# Nanobody mutations against a gammaproteobacterial aldehyde-activating protein

This site on an aldehyde-activating protein from Gammaproteobacteria posed a problem of mixed chemistry. Its strands presented valines, a proline and a phenylalanine, while the surrounding loops carried threonines, aspartates and an arginine. A binder had to cover nonpolar surface while accommodating polar groups that are costly to take out of water.

Target sequence: MKPGGCFCGTIRYEIGDGDYTTANCHCTMCRRTSGAPYVTWLVVPKDEFRYTAGEVTVLESSDRGTRYFCNRCGTPVACVTVAHPDVVDVTLGSLDAPEAFTPTFEVYTDTRLPWAHQRD

Starting nanobody (VHH): QLQLVESGGGLVQPGGSLRLSCEASGSISSINLMAWYRQAPGKQRELVAWIFSDGNPYYADSVKGRFTISRDNAKNTVYLQMNSLRPEDTAIYYCAAGRWLFSDDDYHWGKGTPVTVSS

In silico complex, binder last:
Amino acid sequence: MKPGGCFCGTIRYEIGDGDYTTANCHCTMCRRTSGAPYVTWLVVPKDEFRYTAGEVTVLESSDRGTRYFCNRCGTPVACVTVAHPDVVDVTLGSLDAPEAFTPTFEVYTDTRLPWAHQRD
Amino acid sequence: QLQLVESGGGLVQPGGSLRLSCEASGSISSINLMAWYRQAPGKQRELVAWIFSDGNPYYADSVKGRFTISRDNAKNTVYLQMNSLRPEDTAIYYCAAGRWLFSDDDYHWGKGTPVTVSS
């Protein structure tokens, strides 16, 4: 199991040991809800994700999606969509060891900021 | 111009197996995932399994351990190996292809292949 949580430590969770698909999302909702130029997500099966401490705050960000964050420090943690109810999308940046995953996809690049891209 | 053609459906006894195939043709370069959905009579269409172009497979809880999704990129084909079939697996199975999880309204759909599990 791989642990993660919010900046202040109130929210804690675990994910499994799988090779989860990881993507950079450049949509405007991800930008505005995080304050970052894009958000990197892991696609985690629901049975391989669990909260271990604290209670997330819910944001129904659209008719199709719900976002979860820490209301004490603001860290975005997860997103669940109606289109794929058997997974939870987890923010890479909230993992304790985010270097374990590398994004392989760029999505919603039609709204990507022109200077925001994966390099290397 | 993307076309998806399913095959491999049929009648099978409980506990049996089937292998579904979906061959994609046309403009496939923007597709990041391929998926299997199913729809039983009187029920909503539900996601069964999907696979991203990086090869990572994902499954609905109802089929984990029994179904295996795989892909052959050289043939532009995705497969669904269905083992230990149960009567509740009876449905029309649809192949779908899309860019990402949040855009299922923009998915391309096949016409479906019926699967019946009964004695």

All structures and binding outcomes here were predicted by computation, and none came from an assay. Residues are numbered sequentially along each chain, without an antibody numbering scheme. Each step was compared with the parent, meaning the best design up to that point.

## Step 1: glutamine in place of Phe52

The sequence containing glutamine in place of Phe52 was predicted to bind the target far more loosely. In the parent, this CDR2 ring lay against the target's Thr21, Val43 and Phe105, whereas the variant could not be placed reliably on the target. A flexible, polar amide was probably a poor substitute for a flat ring on this largely nonpolar patch. Phe52 stayed.

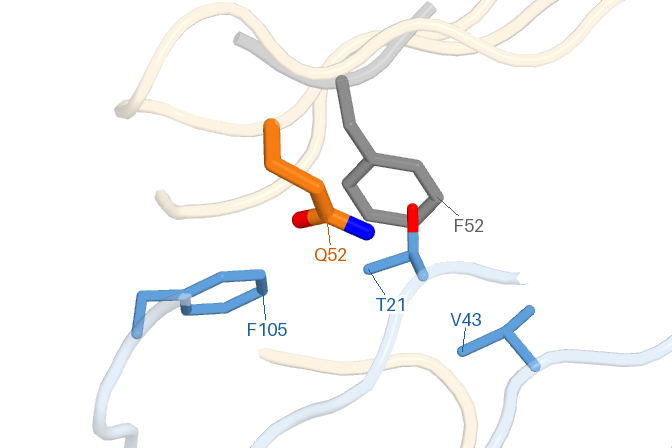
Glutamine (orange) in place of Phe52 (gray), with target residues Thr21, Val43 and Phe105 in blue. Dashes in these pictures mark polar contacts in a single prediction; some don't hold up in repeat predictions, and the text doesn't count them.

## Step 2: tryptophan in place of Asn32, histidine in place of Phe52

With tryptophan in place of Asn32 and histidine in place of Phe52, predicted binding worsened sharply. Asn32 in CDR1 and Phe52 had both touched the target's Phe105, and no dependable complex emerged for the variant. Tryptophan may have crowded that spot, or histidine may have been too polar for it, but the two effects could not be separated. Neither mutation was kept.

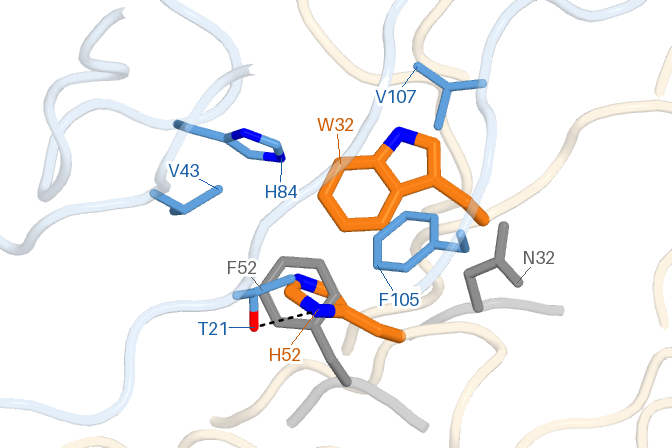
Tryptophan in place of Asn32 and histidine in place of Phe52, with target residues including Thr21, Val43 and Phe105.

## Step 3: asparagine in place of Tyr58, glutamate in place of Asp104

The binder with asparagine in place of Tyr58 and glutamate in place of Asp104 was computed to bind much more weakly than the parent. Tyr58 in CDR2 had hydrogen-bonded to the target backbone at Thr21 and Val43 while covering Val43, Pro45 and Val87. Asp104 in CDR3 had only grazed the target's Ala83. The variant's placement was uncertain, but losing the tyrosine seemed the likelier cause. Both mutations were dropped.

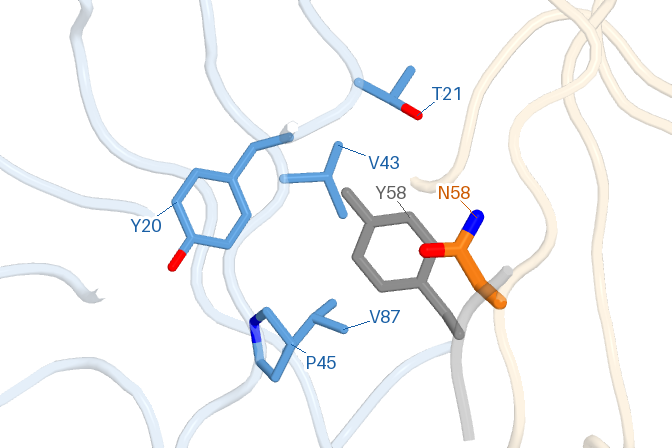
Asparagine in place of Tyr58, with target residues Thr21, Val43, Pro45 and Val87.

## Step 4: tyrosine in place of Asn56

Tyrosine in place of Asn56 left the modelled stability of the complex about the same. The CDR2 asparagine had formed hydrogen bonds with the target's Thr21 and the backbone of its Asp19. Tyrosine instead rested along Gly18, Asp19 and Tyr20 of the target. The added surface contact apparently just offset the lost hydrogen bonds, and the parent was retained.

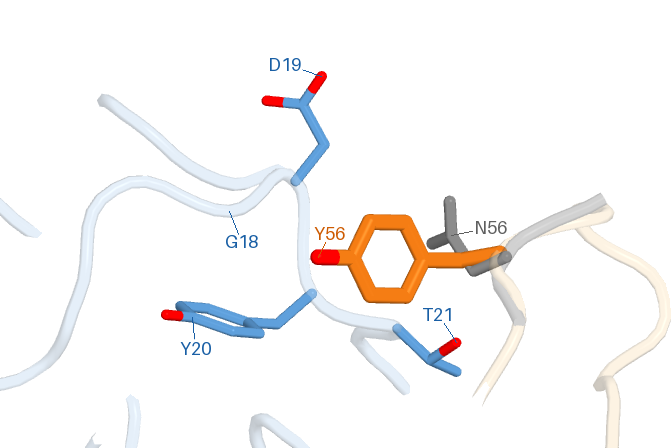
Tyrosine in place of Asn56, with target residues Gly18, Asp19, Tyr20 and Thr21.

## Step 5: leucine in place of Asn56

The variant with leucine in place of Asn56 was predicted to bind better. Leucine also gave up the asparagine's hydrogen bonds, settling against the target's Asp19 and Tyr20. Since tyrosine had brought no gain, a compact aliphatic side chain may have fitted this loop more neatly than a large ring. This variant became the parent.

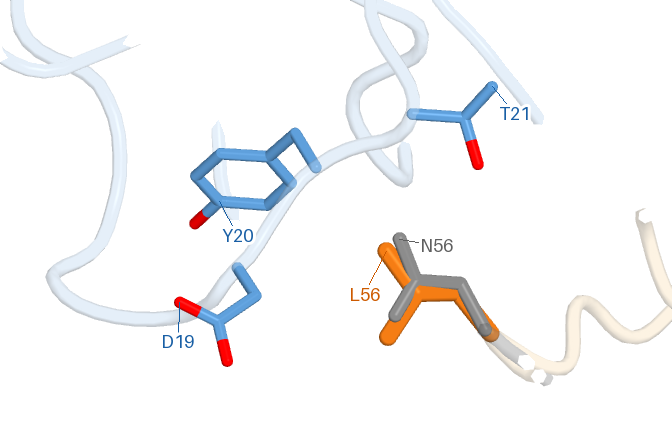
Leucine in place of Asn56, with target residues Asp19, Tyr20 and Thr21.

## Step 6: glutamate in place of Tyr58

When glutamate was introduced in place of Tyr58, the modelled complex was weaker. Glutamate merely brushed the target's Pro45, reproducing neither the tyrosine's hydrogen bonds nor its coverage of the target's Thr21, Val43 and Val87. The binder's Leu101 also moved its backbone hydrogen bond from His84 to Thr81 of the target. A carboxylate probably suited this nonpolar surface poorly, and Tyr58 stayed.

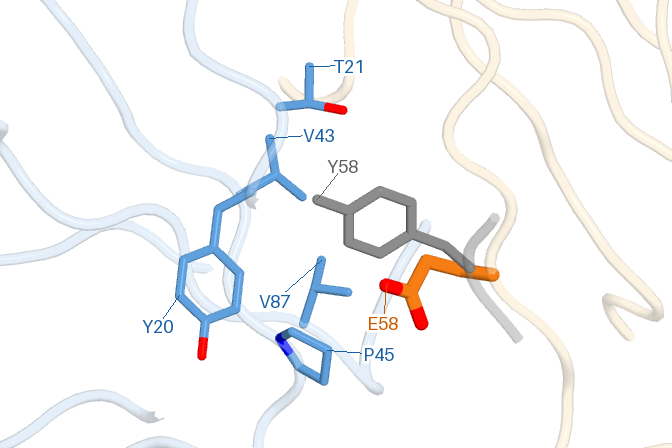
Glutamate in place of Tyr58, with target residues Thr21, Val43, Pro45 and Val87.

## Step 7: aspartate in place of Leu56

The sequence containing aspartate in place of Leu56 was expected to bind far more loosely. Leucine had leaned on the target's Asp19 and Tyr20, but the variant yielded no trustworthy arrangement of the two proteins. Repulsion between the new carboxylate and the target's Asp19 was a plausible cause, along with the loss of nonpolar contact. Leu56 was retained.

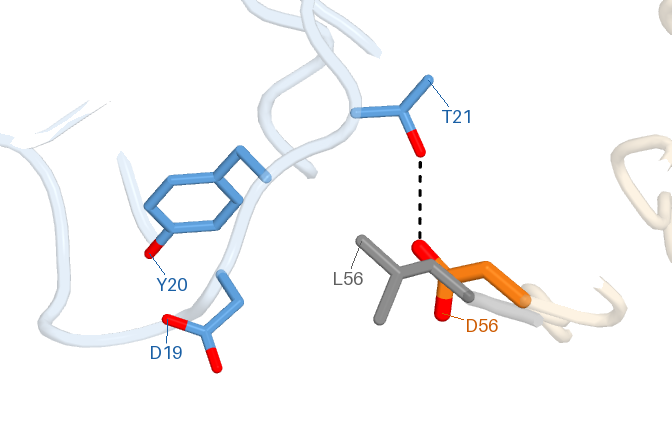
Aspartate in place of Leu56, with target residues Asp19, Tyr20 and Thr21.

## Step 8: aspartate in place of Tyr58

With aspartate in place of Tyr58, computed binding worsened greatly. Tyrosine had spanned the target's Thr21, Val43, Pro45 and Val87, and without it the binder's position was unresolved. Aspartate has the charge of glutamate on a shorter side chain, so it was probably even less able to reach across this surface. The parent stood.

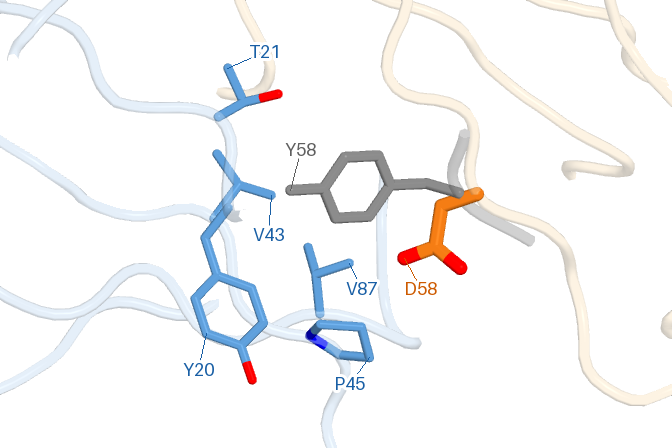
Aspartate in place of Tyr58, with target residues Thr21, Val43, Pro45 and Val87.

## Step 9: tyrosines in place of Phe52 and Phe102

The binder with tyrosines in place of Phe52 and Phe102 was predicted to bind more strongly than the parent. Tyr52 kept the ring contacts with the target's Thr21 and Phe105. In CDR3, Tyr102 stayed against the target's Thr81 and added a hydrogen bond to its Ser62. Elsewhere, the binder's Trp100 and Leu101 lost contact with the target's Thr21 and Val43, respectively.

Tyrosine preserves the ring of phenylalanine while adding a hydroxyl, which may have suited a site where polar and nonpolar groups meet. This step alone did not show which mutation mattered more, and both were carried forward.

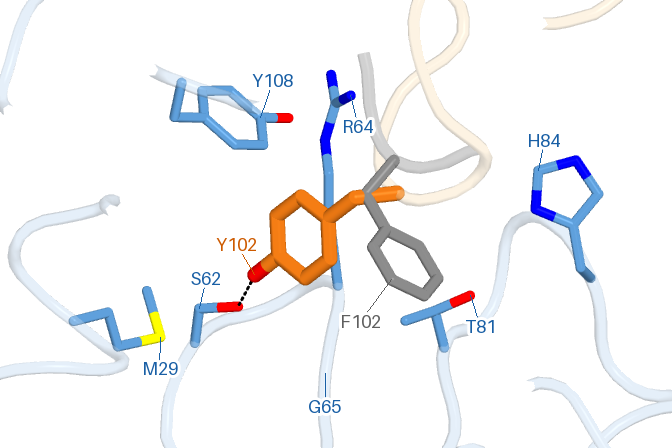
Tyrosine in place of Phe102, with target residues including Ser62, Arg64, Thr81 and Tyr108.

## Step 10: isoleucine in place of Tyr58

Isoleucine in place of Tyr58 strongly destabilized the predicted complex. Of the tyrosine's partners on the target, isoleucine reached only Val87, and the hydrogen bonds to the backbone disappeared. New contacts elsewhere, including a salt bridge from the binder's Asp104 to the target's Arg64, did not compensate. Hydrophobicity alone thus seemed insufficient here without tyrosine's reach and hydroxyl. The mutation was dropped.

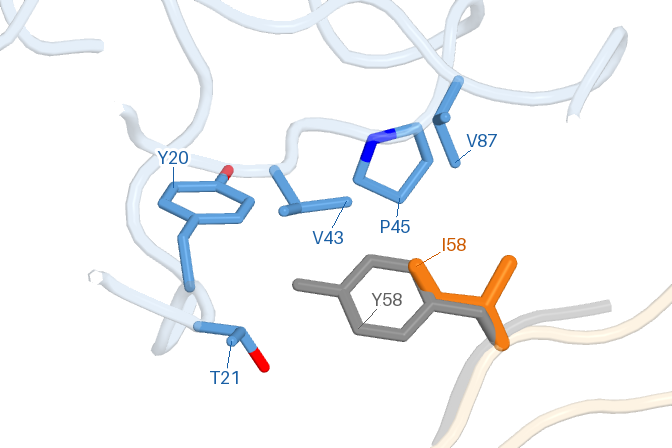
Isoleucine in place of Tyr58, with target residues Thr21, Val43, Pro45 and Val87.

## Step 11: isoleucine in place of Ser53, proline in place of Arg99

The variant with isoleucine in place of Ser53 and proline in place of Arg99 was modelled to bind about as well as the parent. In CDR2, isoleucine turned a marginal contact with the target's Phe105 into a fuller one. In CDR3, proline only skimmed the target's Phe105 and Val107, as arginine had, and lightly touched its Tyr108. The effects may have been small or may have cancelled, and neither mutation was kept.

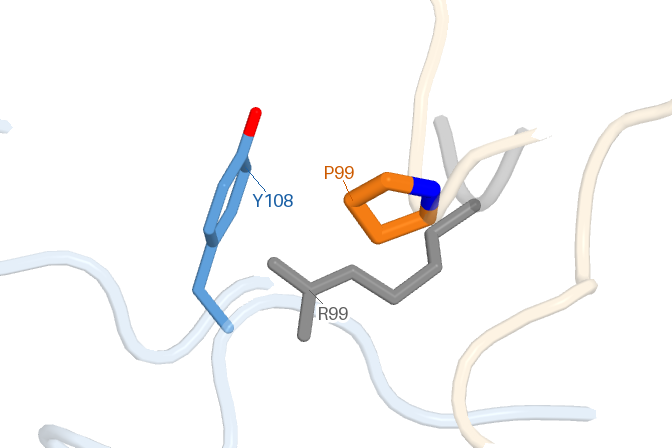
Proline in place of Arg99, with target residue Tyr108.

## Step 12: isoleucine in place of Asn32, leucine in place of Tyr107

When isoleucine was introduced in place of Asn32 and leucine in place of Tyr107, the predicted complex was tighter. Ile32 met the target's Phe105 as asparagine had, but offered the ring a hydrocarbon surface. Binder position 107, in CDR3, had no persistent target contact in either the parent or the variant.

Nearby, the binder's Asp54 came against the target's Phe105, and Tyr58 gained a hydrogen bond to the target's Thr21. The binder's Trp100 traded contact with that phenylalanine for contact with the threonine. A better nonpolar match at position 32 was plausible, though an indirect effect of Leu107 could not be excluded. Both mutations entered the parent.

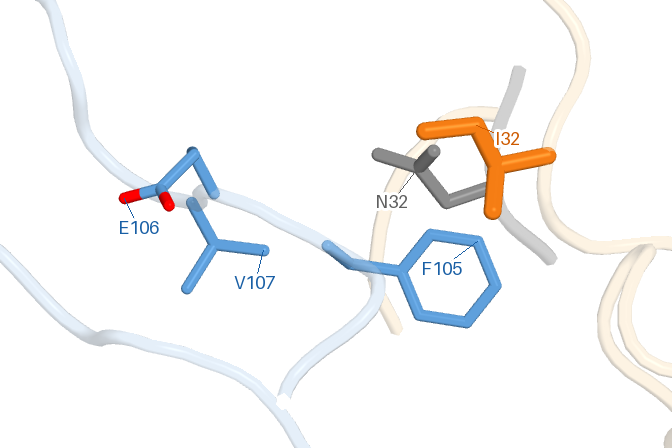
Isoleucine in place of Asn32, with target residues Phe105, Glu106 and Val107.

## Step 13: histidine in place of Tyr102

The sequence containing histidine in place of Tyr102 was computed to bind more loosely. In this parent, Tyr102 lay against the target's Arg64 and Thr81. Histidine kept the threonine contact but exchanged the arginine for the target's Tyr108, while the binder's Asp104 formed a salt bridge with that arginine. The smaller, more polar ring probably filled the space less well. Tyr102 stayed.

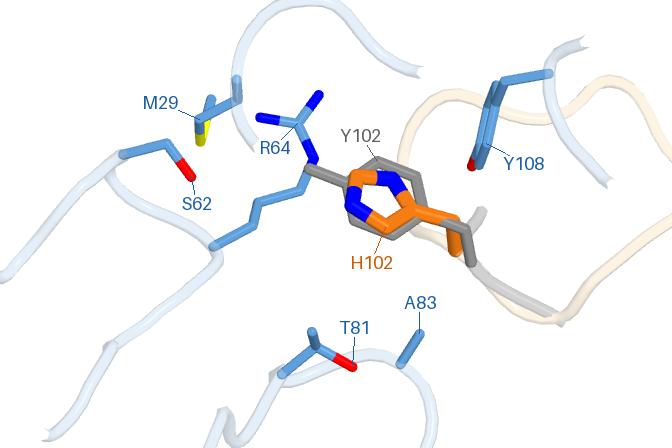
Histidine in place of Tyr102, with target residues including Arg64, Thr81 and Tyr108.

## Step 14: threonine in place of Ile28, phenylalanine in place of Tyr52

With threonine in place of Ile28 and phenylalanine in place of Tyr52, predicted binding worsened. Position 28 in CDR1 had no lasting contact with the target in either form, and both rings at position 52 touched the target's Thr21 and Phe105. The contacts explained little, beyond a lost hydrogen bond from the binder's Tyr58 to the target's Thr21. The result was consistent with a useful Tyr52 hydroxyl, but Ile28 might also have supported the shape of CDR1. The parent was retained.

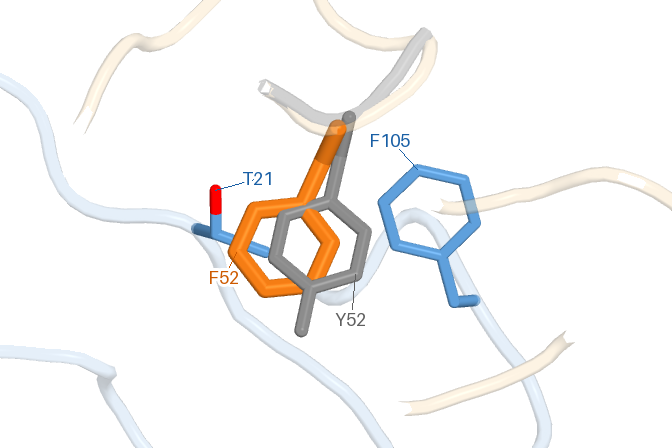
Phenylalanine in place of Tyr52, with target residues Thr21 and Phe105.

## Step 15: tryptophans in place of Tyr52 and Tyr102

The binder with tryptophans in place of Tyr52 and Tyr102 was expected to bind much more weakly than the parent. Trp52 added contact with the target's Val43, and Trp102 left the target's Arg64 while reaching its Cys79 and Tyr108. However, the whole binder shifted: framework Leu47 parted from the target's His84, and Tyr58 lost its hydrogen bonds to the target's Thr21. One or both indoles were probably too bulky for the original fit, and neither was kept.

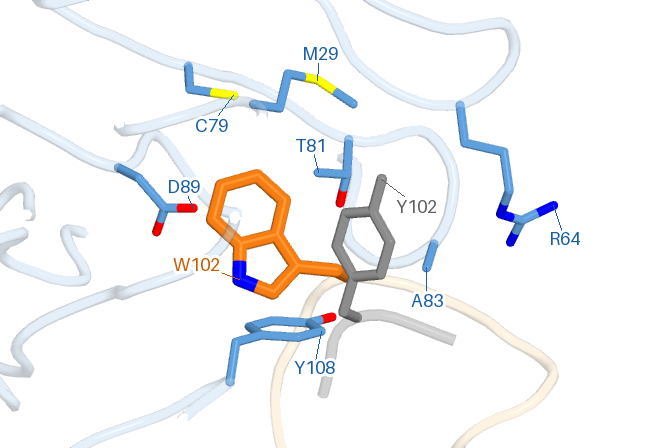
Tryptophan in place of Tyr102, with target residues including Arg64, Cys79, Thr81 and Tyr108.

## Step 16: glycine in place of Tyr102

Glycine in place of Tyr102 greatly destabilized the modelled complex. The ring's contacts with the target's Arg64 and Thr81 shrank to a faint touch on the threonine. The binder shifted here too, again losing the hold of Leu47 on the target's His84 and the hydrogen bonds from Tyr58 to the target's Thr21. This suggested that the ring helped seat the binder, although glycine may also have loosened CDR3. Tyr102 stayed.

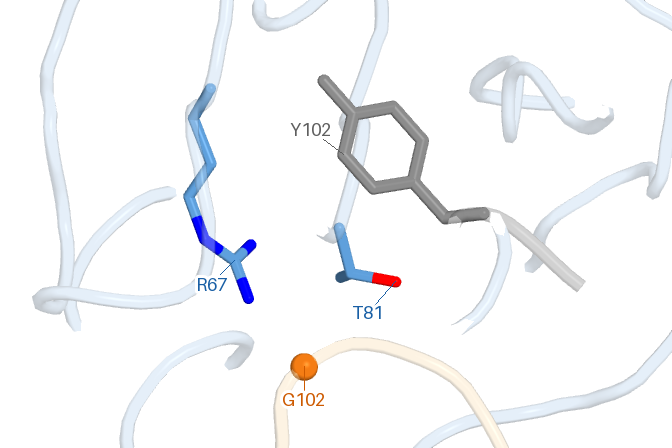
Glycine in place of Tyr102, with the old binder overlaid on the new pose beside target residues Arg67 and Thr81.

## Step 17: threonine in place of Asp54

The variant with threonine in place of Asp54 was predicted to bind far worse. The CDR2 aspartate had hydrogen-bonded to the target's Thr21 and sat against both that residue and the target's Phe105. No credible binding geometry was obtained with threonine. Its branched side chain may have failed to reproduce the hydrogen bond or may have distorted the loop. Asp54 was retained.

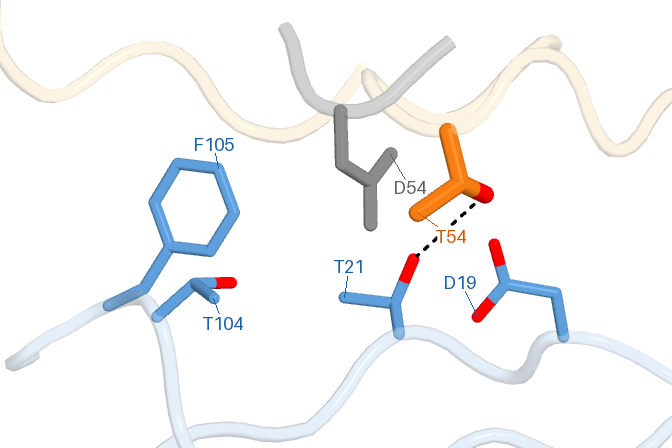
Threonine in place of Asp54, with target residues Asp19, Thr21, Thr104 and Phe105.

## The design with Ile32, Tyr52, Leu56, Tyr102 and Leu107

The best design overall combined the mutations of steps 5, 9 and 12. It was predicted to bind far better than the starting nanobody, and its interface was modelled with confidence.

Final sequence: QLQLVESGGGLVQPGGSLRLSCEASGSISSIILMAWYRQAPGKQRELVAWIYSDGLPYYADSVKGRFTISRDNAKNTVYLQMNSLRPEDTAIYYCAAGRWLYSDDDLHWGKGTPVTVSS

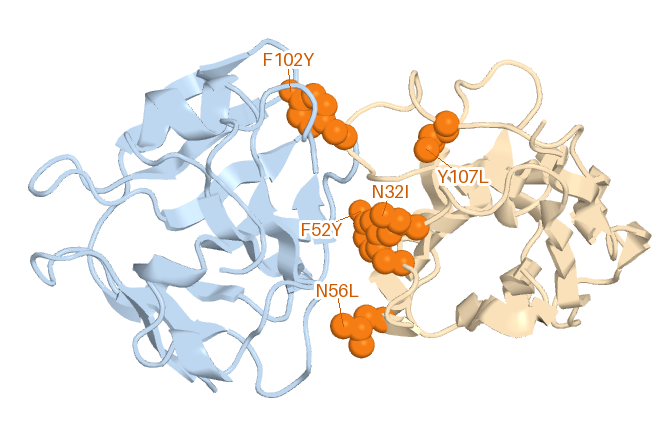
The final complex, with the target in pale blue, the binder in pale orange and the side chains that differ from the start as orange spheres.

## What the predictions favored at this site

CDR2 carried much of the interface, around the target's Thr21. The predictions favored tyrosine at binder position 58, where it combined nonpolar contact with hydrogen bonds to the target backbone. They also favored aspartate over threonine at 54, leucine at 56 and a six-membered aromatic ring at 52, possibly best as tyrosine. In CDR3, they favored Tyr102 against the target's Arg64 and Thr81. Ile32, beside the target's Phe105, was supported only as a pair with Leu107.

The binder's Leu47, Trp50 and Leu101 gathered around the target's His84, Trp100 covered the target's Ala23, Val43 and Val107, and Lys64 paired with the target's Asp47. These positions were never varied, so their preferences remained untested.

The predictions argued against acidic residues at binder positions 56 and 58, isoleucine at 58, glutamine at 52, histidine or glycine at 102, and tryptophans at 52 and 102 together. Overall, they favored covering the target's nonpolar surface with closely fitting side chains while preserving the hydrogen bonds from the binder's Asp54 and Tyr58.